A tryptophan near the C-terminal end of this target gives a binder a broad aromatic surface to lean on, and five residues of the starting nanobody touch it. The target is a cytochrome c from Chloroflexota, one of a family of heme proteins best known for carrying electrons. Everything below, structures and binding outcomes alike, is computed by a structure prediction model, not measured in a laboratory.

Target sequence: MLLLACTRGGSTAASAPSEVERGGQLYVANCQTCHGGPTGGGMMDIPPPHNSNGHTWHHSDCQIVEIVLDGPGQMGEMMRRMMGAPGGAPQMPAFRGQLAEADVRAVLAFIRTWWTPEQQEWQARVTRQAC

Starting nanobody: EVQLVESGGGLVQAGGSLRLSCAASGFTFSLYDMTWYRQAPGKEREWVAAISDDGMIAYADSVKGRFTISRDNSKNTVYLQMNSLKPEDTAVYYCNVWVDFGRFFDFEYWGQGTQVTVSS

Backbone model:
């Protein structure tokens, strides 16, 4: 009787969380408070959303990983303020020591599910060119 | 000193067409991605389309097949050809350039917007 086995037949692949599932857990724990979720966000949001309405999908994987792990740096924060970022805007913390590179890549895999297929291909191409 | 100036908006009947232009100055246009956004009254800004410096193109699902983005680097101008317009396309349309100096040194520049109104 294969019908009962079908209801449990896929569980071997699902017995450990997928990269996307693990990324979602990490996103809620570390990112969502500031960056929001898969929909919404406005032109004036600081920090910007990571969904289709933001510009995260313009960046390569390695650039995003670097910023998440090492932060924008002292000079980057100074430049952002000089260009008019509000003084009350939250600073992106450096997550090195709290998240491993594999954790950040899992978060990216999760965020990528929010993008259109064209945005996904755009981001993939930028990653191939820059990384 | 960076300036983006949108033009070409107006009032059009449903099913009609408009072509928006965004003239850019104050930066090396050919090196940067250009993006169109729109914002309807009382709604959040919505991404519409993007074109990279090397001609890669992406569209929001809501406009795919109806809108065409293009650029002319010799004129420092990005275009949005909007066909088969619907009342839902009524919004202020903005062009945007996003200058990336690495490590998210993002300097966003926006035009003033051009109003598109689609009557039924």
């Amino acid at each position: 009787m294969l019908l009962l086995a079908c209801t449990r037949g896929g569980s071997t692949a699902a017995s450990a969380p997928s990269e996307v599932e693990r990324g979602g857990q990490l996103y809620v724990a570390n990112c969502q408070t500031c960056h929001g979720g898969p929909t919404g966000g406005g032109m004036m949001d600081i920090p910007p959303p990571h969904n289709s309405n933001g510009h995260t999908w313009h960046h390569s994987d390695c650039q995003i990983v670097e910023i998440v792990l090492d932060g924008p740096g002292q000079m980057g924060e100074m430049m952002r303020r000089m260009m008019g970022a509000p003084g009350g805007a939250p600073q992106m913390p450096a997550f090195r020591g709290q998240l491993a590179e594999a954790d950040v890549r899992a978060v990216l895999a999760f965020i990528r599910t929010w993008w259109t297929p064209e945005q996904q291909e755009w981001q993939a191409r930028v990653t191939r060119q820059a990384c | 000193e960076v300036q983006l100036v949108e033009s070409g908006g107006g009032l059009v009947q449903a099913g009609g067409s408009l072509r928006l232009s965004c003239a850019a100055s104050g930066f090396t246009f050919s090196l940067y991605d250009m993006t169109w956004y729109r914002q309807a009254p009382g709604k959040e800004r919505e991404w519409v389309a993007a074109i990279s410096d090397d001609g890669m193109i992406a569209y929001a699902d809501s406009v795919k097949g109806r809108f065409t983005i293009s650029r002319d680097n010799s004129k420092n101008t990005v275009y949005l050809q909007m066909n088969s317009l619907k009342p839902e396309d009524t919004a202020v349309y903005y062009c945007n350039v996003w200058v990336d100096f690495g490590r998210f040194f993002d300097f966003e520049y926006w035009g003033q917007g051009t109003q598109v109104t689609v009557s039924s």

Numbering runs sequentially along each chain, so the nanobody positions do not follow an antibody numbering scheme.

The tryptophan is Trp122. In the starting model it meets the binder's Asp33 in CDR1 and Ala50, Ser52, Met56 and Ala58 in CDR2. Nearby on the target are three histidines, His55, His58 and His59, which face CDR3 along with a greasier stretch that includes Ile67 and Met83. Two target acids stand out as well: Glu66, paired with the binder's Arg103, and Glu118, paired with its Lys64.

## Y59R

This variant replaces Tyr59 in CDR2 with arginine, and it is predicted to bind much more tightly than the starting design. Tyr59 makes only glancing contact with the target's Glu118. Arg59 forms a salt bridge with that acid, and its backbone adds a hydrogen bond. The likely reason is charge: a positive side chain now faces a negative one. Y59R is carried forward as the running best.

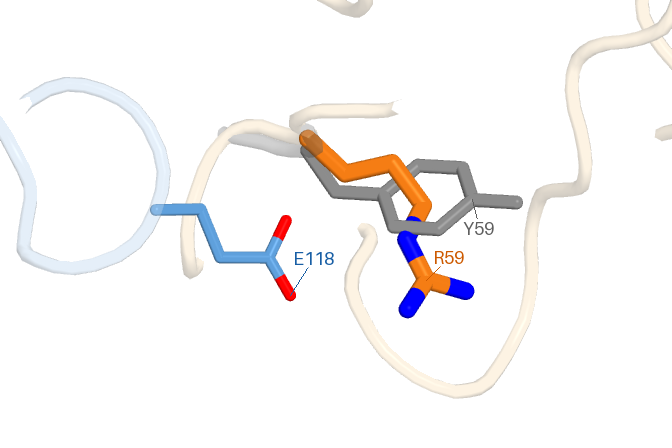
Y59R beside the target's Glu118, with the old side chain in gray, the new one in orange and the target in blue. In every panel, a dashed line is a polar contact in that particular model; the description keeps to bonds found in a majority of the models.

## D33E/F104W/D106H

One substitution in CDR1 and two in CDR3 are made together here, and the variant is predicted to bind more weakly than the running best. Glu33 keeps Asp33's hydrogen bond to the target's His58 and its contact with Trp122, but no longer rests against His58. Trp104 stays on Glu66 and Pro72 while losing Phe104's contact with Ile67. Asp106 hydrogen-bonds to His55 and His59; His106 has no lasting contact. Losing an acid beside two histidines may hurt, but the three changes cannot be separated. The running best stays.

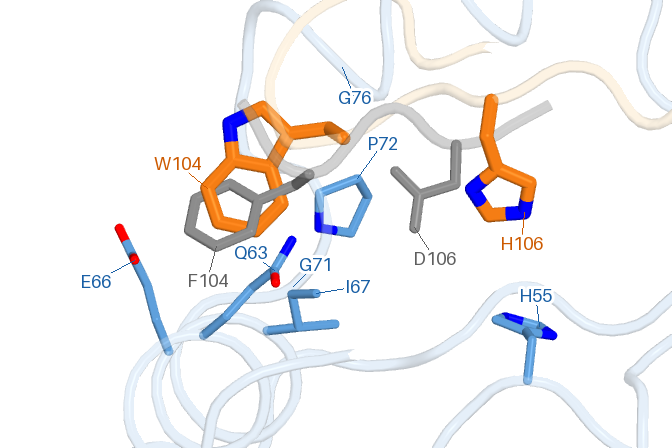
F104W and D106H in CDR3, near target residues including His55, Glu66, Ile67 and Pro72.

## D54N

Asp54 in CDR2 becomes asparagine, and predicted affinity is essentially unchanged. In the running best, Asp54 forms a salt bridge with the target's Arg125. Asn54 has no charge to offer and merely brushes Gln129. The contacts do not explain why losing a salt bridge costs so little here. The running best is kept.

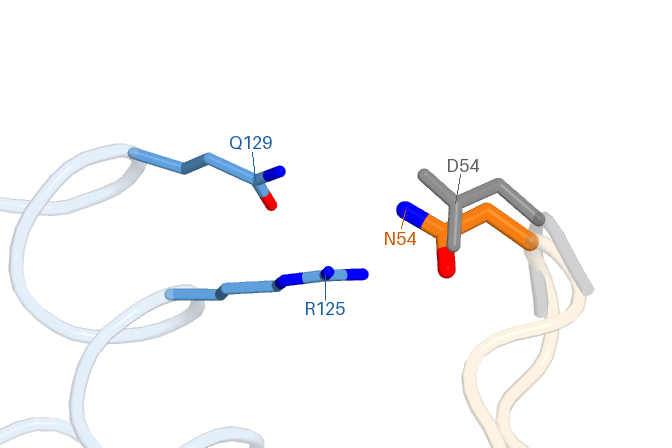
D54N in CDR2, with the target's Arg125 and Gln129.

## A58T/R59Y/F105Q

With two substitutions in CDR2 and one in CDR3, this variant is predicted to bind much more weakly. Before the change, Ala58 touches the target's Glu118, Arg59 holds the same acid by a salt bridge and a backbone hydrogen bond, and Phe105 rests on Gly76 and Met79. The model finds no reliable placement for the variant, so its new contacts cannot be read. Returning residue 59 to tyrosine removes a positive charge, which may contribute, but the trial does not isolate it. None of the three is carried forward.

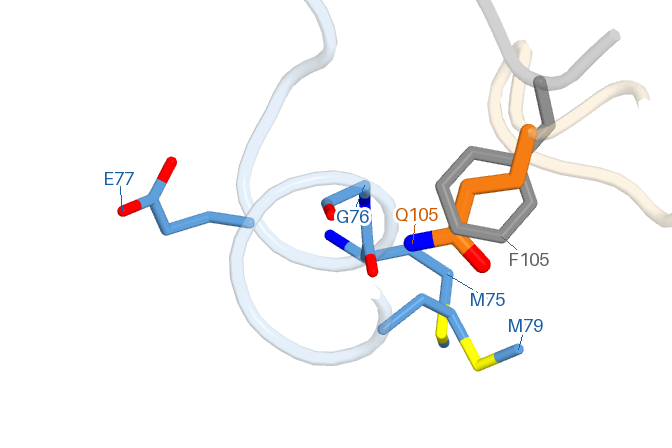
F105Q, with the variant laid onto the earlier design's pose, near the target's Met75, Gly76, Glu77 and Met79.

## I51P/D54S/D106E

Two CDR2 positions and one in CDR3 change at once, and predicted affinity decreases sharply. Ile51 has only a slight contact with the target's Trp122, whereas Asp54 pairs with Arg125 and Asp106 hydrogen-bonds to His55 and His59. Again the model offers no dependable pose for the variant. Glu106 keeps the negative charge but is longer than aspartate, so size could matter there; proline at 51 or serine at 54 could equally be involved. The running best remains in place.

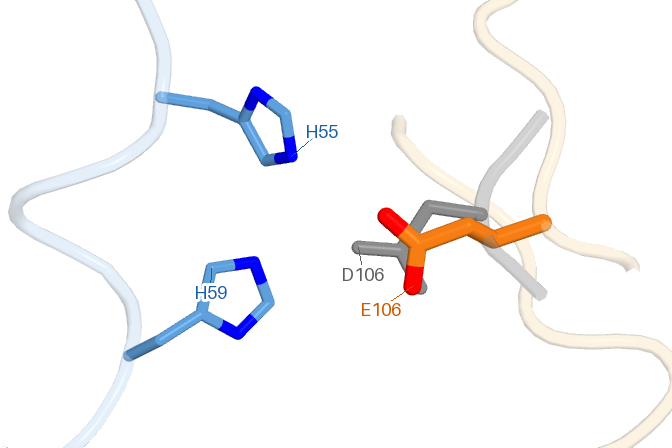
D106E, with the variant laid onto the earlier design's pose, facing the target's His55 and His59.

## A50H

Ala50 in CDR2 becomes histidine, and this variant is predicted to bind much more weakly than the running best. Alanine sits against the target's Trp57 and Trp122. His50 keeps both neighbors and even adds contact and a hydrogen bond with His58. Elsewhere, though, the binder's Asp33 loses its contact with Trp122, and Glu44 lets go of Gly40 and the backbone of Gly41. A plausible reading is that the bulkier side chain crowds the site, costing more than its own new contacts return. Ala50 stays.

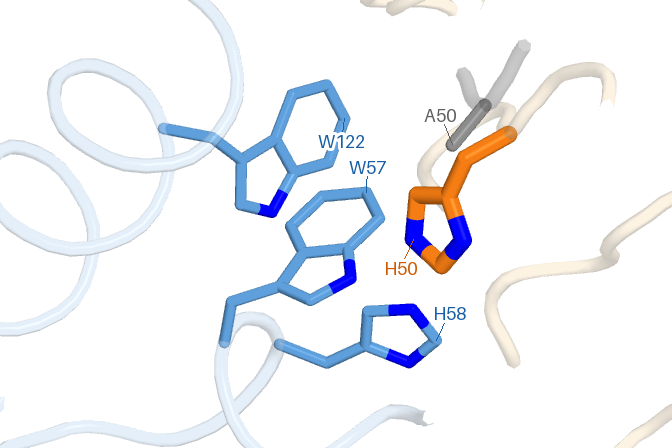
A50H in CDR2, among the target's Trp57, His58 and Trp122.

## T35I/I57P/F105I

This variant changes one residue in each of the three CDRs, and its predicted affinity falls steeply. Thr35 lightly touches the target's His58, Ile57 does the same with Glu118 and Trp122, and Phe105 makes fuller contact with Gly76 and Met79. No trustworthy pose emerges for the variant. Ile105 is still hydrophobic, so lost greasiness there is not an obvious cause, and the trial cannot say which change matters most. The running best is unchanged.

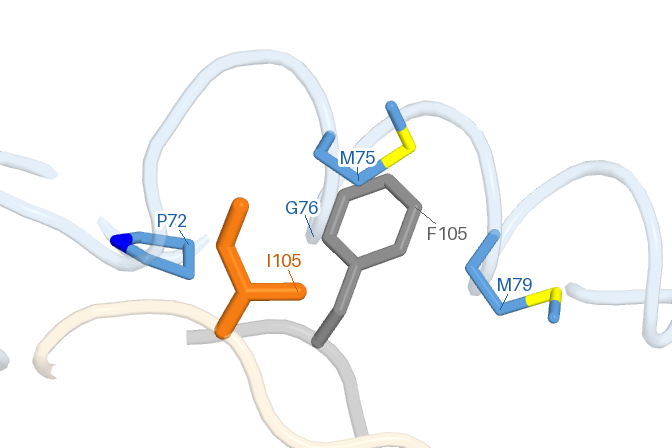
F105I in CDR3, near the target's Pro72, Met75, Gly76 and Met79.

## D53N/R59Y/W98Y

Two CDR2 substitutions join one in CDR3, and the variant is predicted to bind much more weakly. Residue 53 has no steady contact with the target either before or after. Tyr59 keeps the backbone hydrogen bond to Glu118 but loses arginine's salt bridge. Tyr98 holds on to His55 and gains contact and a hydrogen bond with His59. Framework residues Glu44 and Arg45, along with Tyr94, also pick up target contacts. The missing charge pair at Glu118 is the clearest loss, though only a suspected cause. Arg59 and the rest of the running best are retained.

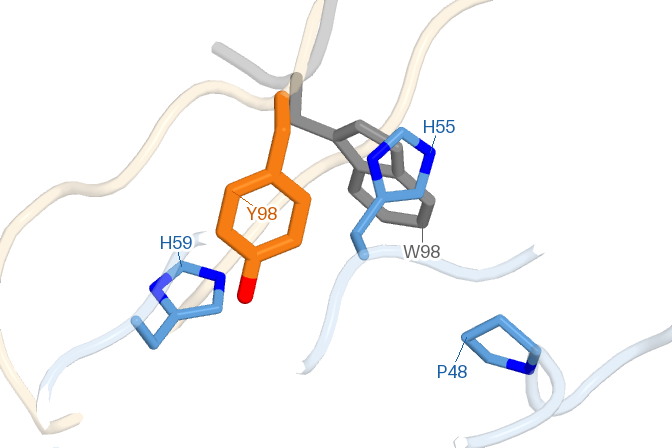
W98Y in CDR3, beside the target's Pro48, His55 and His59.

## W98S

Trp98 in CDR3 becomes serine, and predicted affinity stays about the same. The tryptophan lies against the target's His55; the much smaller serine hydrogen-bonds to that histidine instead. In the framework, Tyr37 gains contact with Met43 while Glu44 loses Gly40. The new polar contact may roughly offset the lost aromatic one. The substitution is not carried forward.

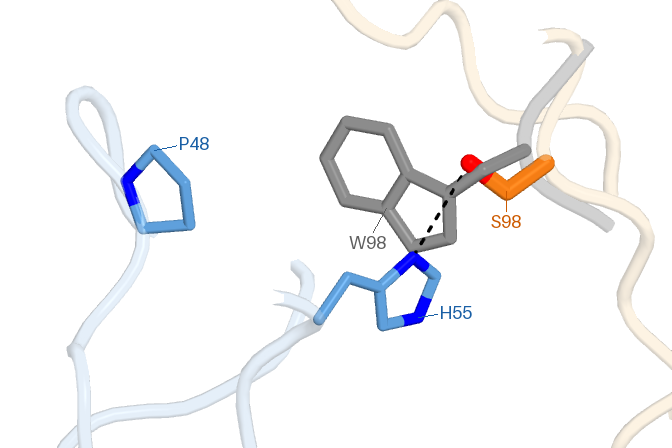
W98S in CDR3, beside the target's Pro48 and His55.

## D106N

Asp106 in CDR3 becomes asparagine, and the variant is predicted to bind more weakly than the running best. The aspartate hydrogen-bonds to two target histidines, His55 and His59, whereas Asn106 has no steady contact with the target. The two side chains are close in size, so the lost negative charge is a reasonable suspect, since histidines can carry positive charge. Asp106 is kept.

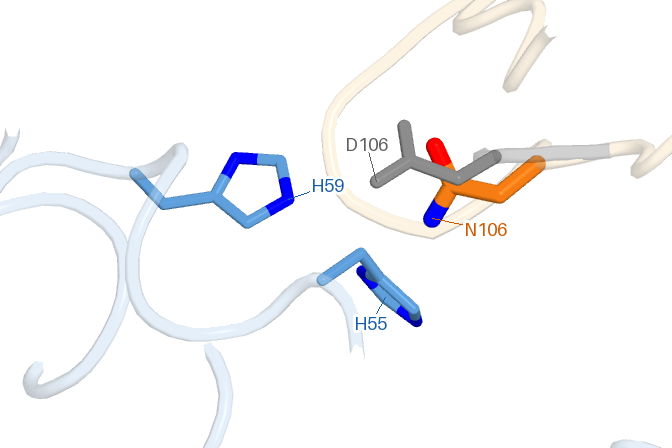
D106N in CDR3, facing the target's His55 and His59.

## D54E

Asp54 in CDR2 becomes glutamate, with little change in predicted affinity. The charge is preserved, yet the salt bridge to the target's Arg125 disappears and Glu54 finds no lasting partner. In CDR3, Phe104 gains contact with His59. That gain might compensate, but the contacts do not settle it. The running best still has Asp54.

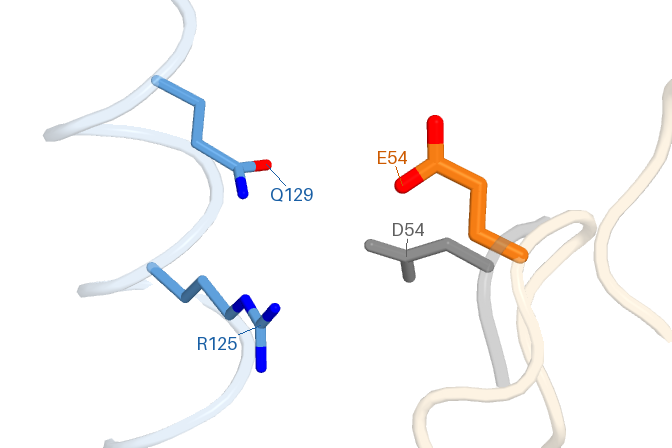
D54E in CDR2, with the target's Arg125 and Gln129.

## W98F/F104L/F105M

Three CDR3 residues change together, and this variant is predicted to bind more tightly than the running best. Phe98 keeps Trp98's contact with the target's His55 and adds His58. Leu104 gives up Glu66 and Pro72 but holds Ile67 and reaches His59 and Gln63. Met105 stays on Gly76, trading Met79 for Arg80. Nearby, Phe101 now touches Met79 and Arg103 touches Pro72. Smaller hydrophobic side chains may fit this surface better, but no single substitution can claim the gain. All three are carried forward.

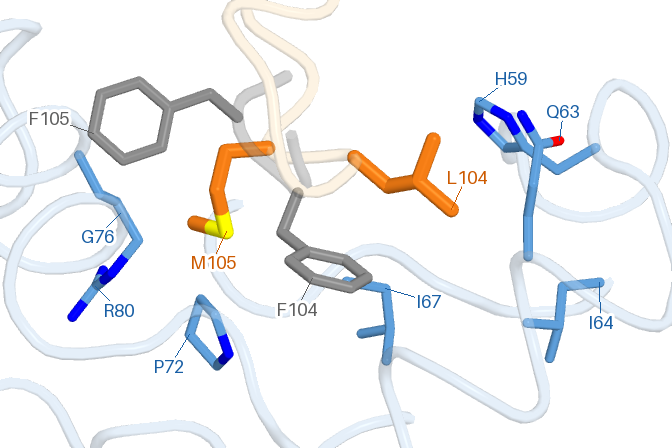
F104L and F105M in CDR3, near target residues including His59, Gln63, Ile67, Gly76 and Arg80.

## L104Q

Leu104 in CDR3 becomes glutamine, and predicted affinity decreases. Leucine nestles against the target's His59, Gln63 and Ile67. Gln104 leaves them all, making only slight contact with Pro72, Gly73 and Gly76. Farther off, Asp33 loses contact with His58, and Ala58 with Trp57 and Trp122. A polar side chain is probably a poor substitute for one that rests partly on Ile67. Leu104 stays.

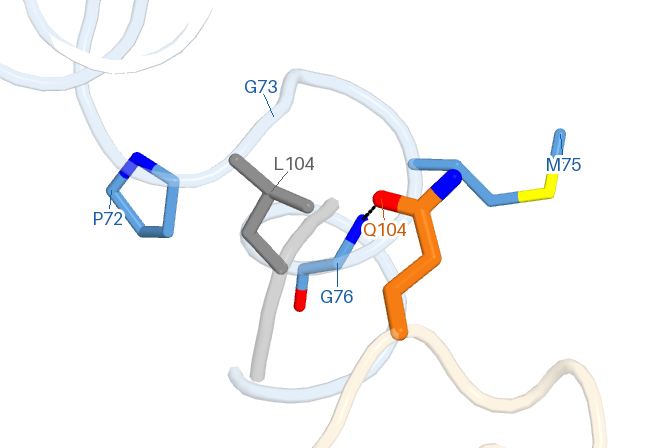
L104Q, with the old binder laid onto the new pose, near the target's Pro72, Gly73, Met75 and Gly76.

## D33E

Asp33 in CDR1 becomes glutamate, this time alone, and the variant is predicted to bind more weakly. Glu33 keeps the hydrogen bond to the target's His58 and the contact with Trp122, but loses aspartate's closer contact with His58. Ala58 also comes away from Trp57 and Trp122, and Phe101 from Met79. Because the charge is unchanged, the longer side chain is the likelier problem. The running best keeps Asp33.

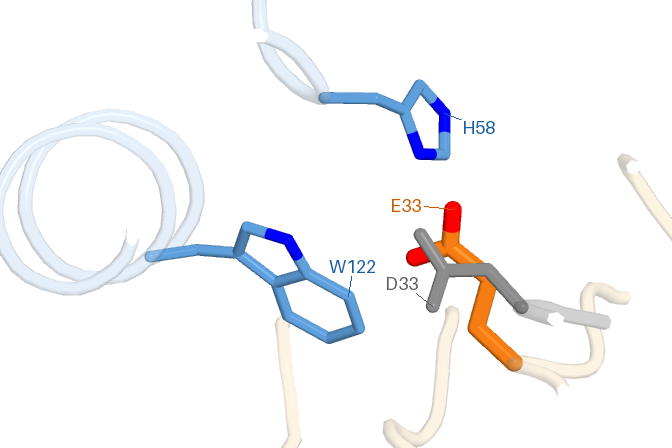
D33E in CDR1, between the target's His58 and Trp122.

## D33T/T35R/F101L

Two CDR1 substitutions and one in CDR3 give a variant predicted to bind much more weakly than the running best. Thr33 still touches the target's Trp122 but loses both the contact and the hydrogen bond with His58. Arg35 now rests on His58, while Leu101 loses Phe101's hold on Met79 and Met83. Tyr37 swaps Asn53 for Met43, Ala58 leaves Trp122, and Phe98 leaves His58. Removing the acid beside His58 may be part of the cost, but the three changes remain entangled. None is adopted.

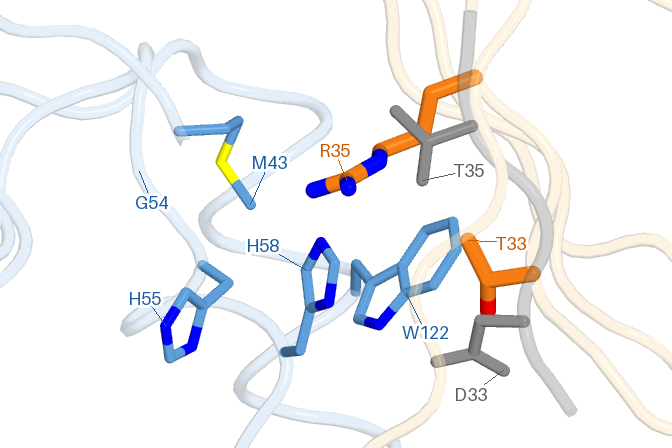
D33T and T35R in CDR1, near target residues including His55, His58 and Trp122.

## E108D

Glu108 in CDR3 becomes aspartate, and predicted affinity increases over the running best. Both side chains touch and hydrogen-bond to the target's His55; Asp108 also reaches Met43. Its neighbor Asp106 gains contact with His55, while Ala58 loses Trp122. With the charge preserved, the shorter side chain may simply fit better. E108D joins the running best.

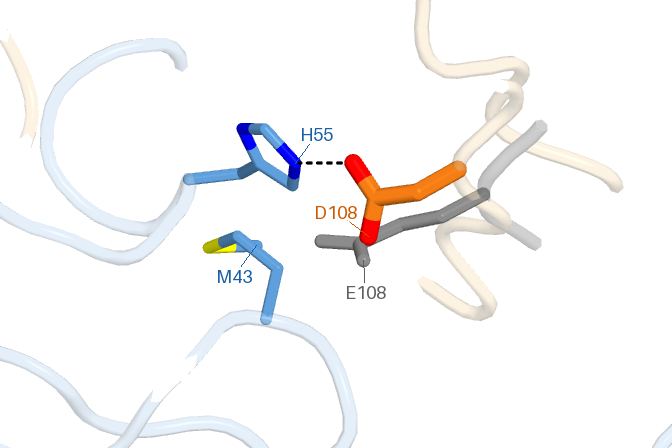
E108D in CDR3, beside the target's Met43 and His55.

## R59K

Arg59 in CDR2 becomes lysine, and the variant is predicted to bind more weakly. Lys59 keeps the backbone hydrogen bond to the target's Glu118 but not the salt bridge. Ala58 regains Trp122 and loses Gln119, and Asp61 loses Thr116. Positive charge alone seems insufficient here; arginine's larger charged group may suit the acid better. Arg59 stays.

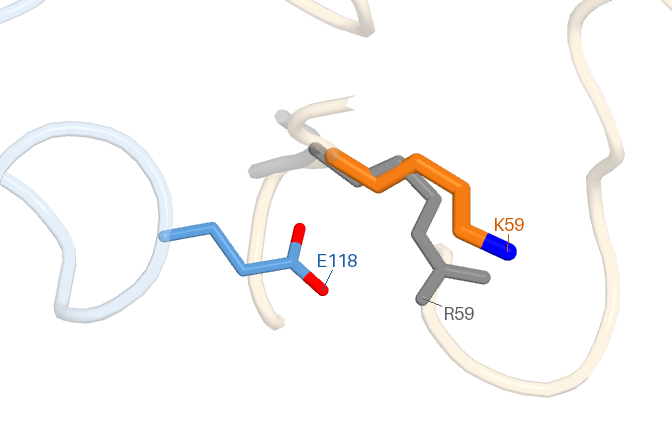
R59K in CDR2, beside the target's Glu118.

## What this target wants from a binder

The overall best is the variant that added E108D. It differs from the starting design by Y59R, W98F, F104L, F105M and E108D, and is predicted to bind much more tightly than that design.

Best design: EVQLVESGGGLVQAGGSLRLSCAASGFTFSLYDMTWYRQAPGKEREWVAAISDDGMIARADSVKGRFTISRDNSKNTVYLQMNSLKPEDTAVYYCNVFVDFGRLMDFDYWGQGTQVTVSS

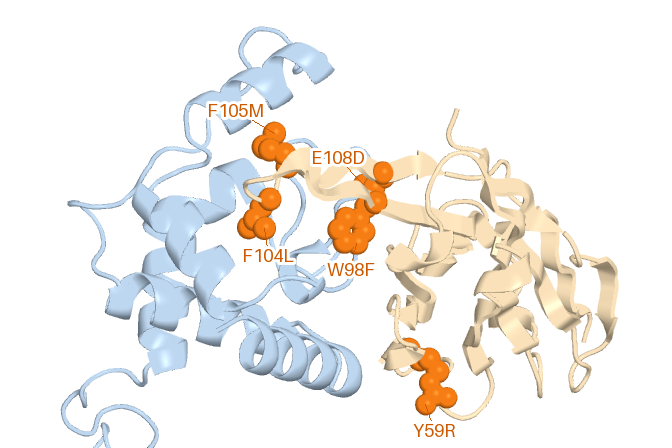
The whole final complex, with the target in pale blue, the binder in pale orange and the side chains that differ from the start as orange spheres.

The predictions favor matching charge precisely. Position 59 wants arginine opposite the target's Glu118: tyrosine and lysine both lack the salt bridge wherever a pose can be read. Near the target's histidines, they favor short acids. Aspartate outperforms glutamate at 33 and 108, and asparagine at 106. Glutamate at 106 appears only in a losing combination, so the case against it is weaker.

Position 104 favors a hydrophobic side chain over glutamine. Leucine there and methionine at 105 arrive in a successful trio with Phe98, so their separate merits are unknown. Position 50 favors small alanine against Trp57 and Trp122; histidine is best avoided.

Other positions look more forgiving. Position 98 tolerates serine in place of tryptophan, and position 54 accepts asparagine or glutamate despite the lost salt bridge to Arg125. The pairings of Lys64 with Glu118 and Arg103 with Glu66 persist in the final model, but neither binder residue was varied, so their importance remains open.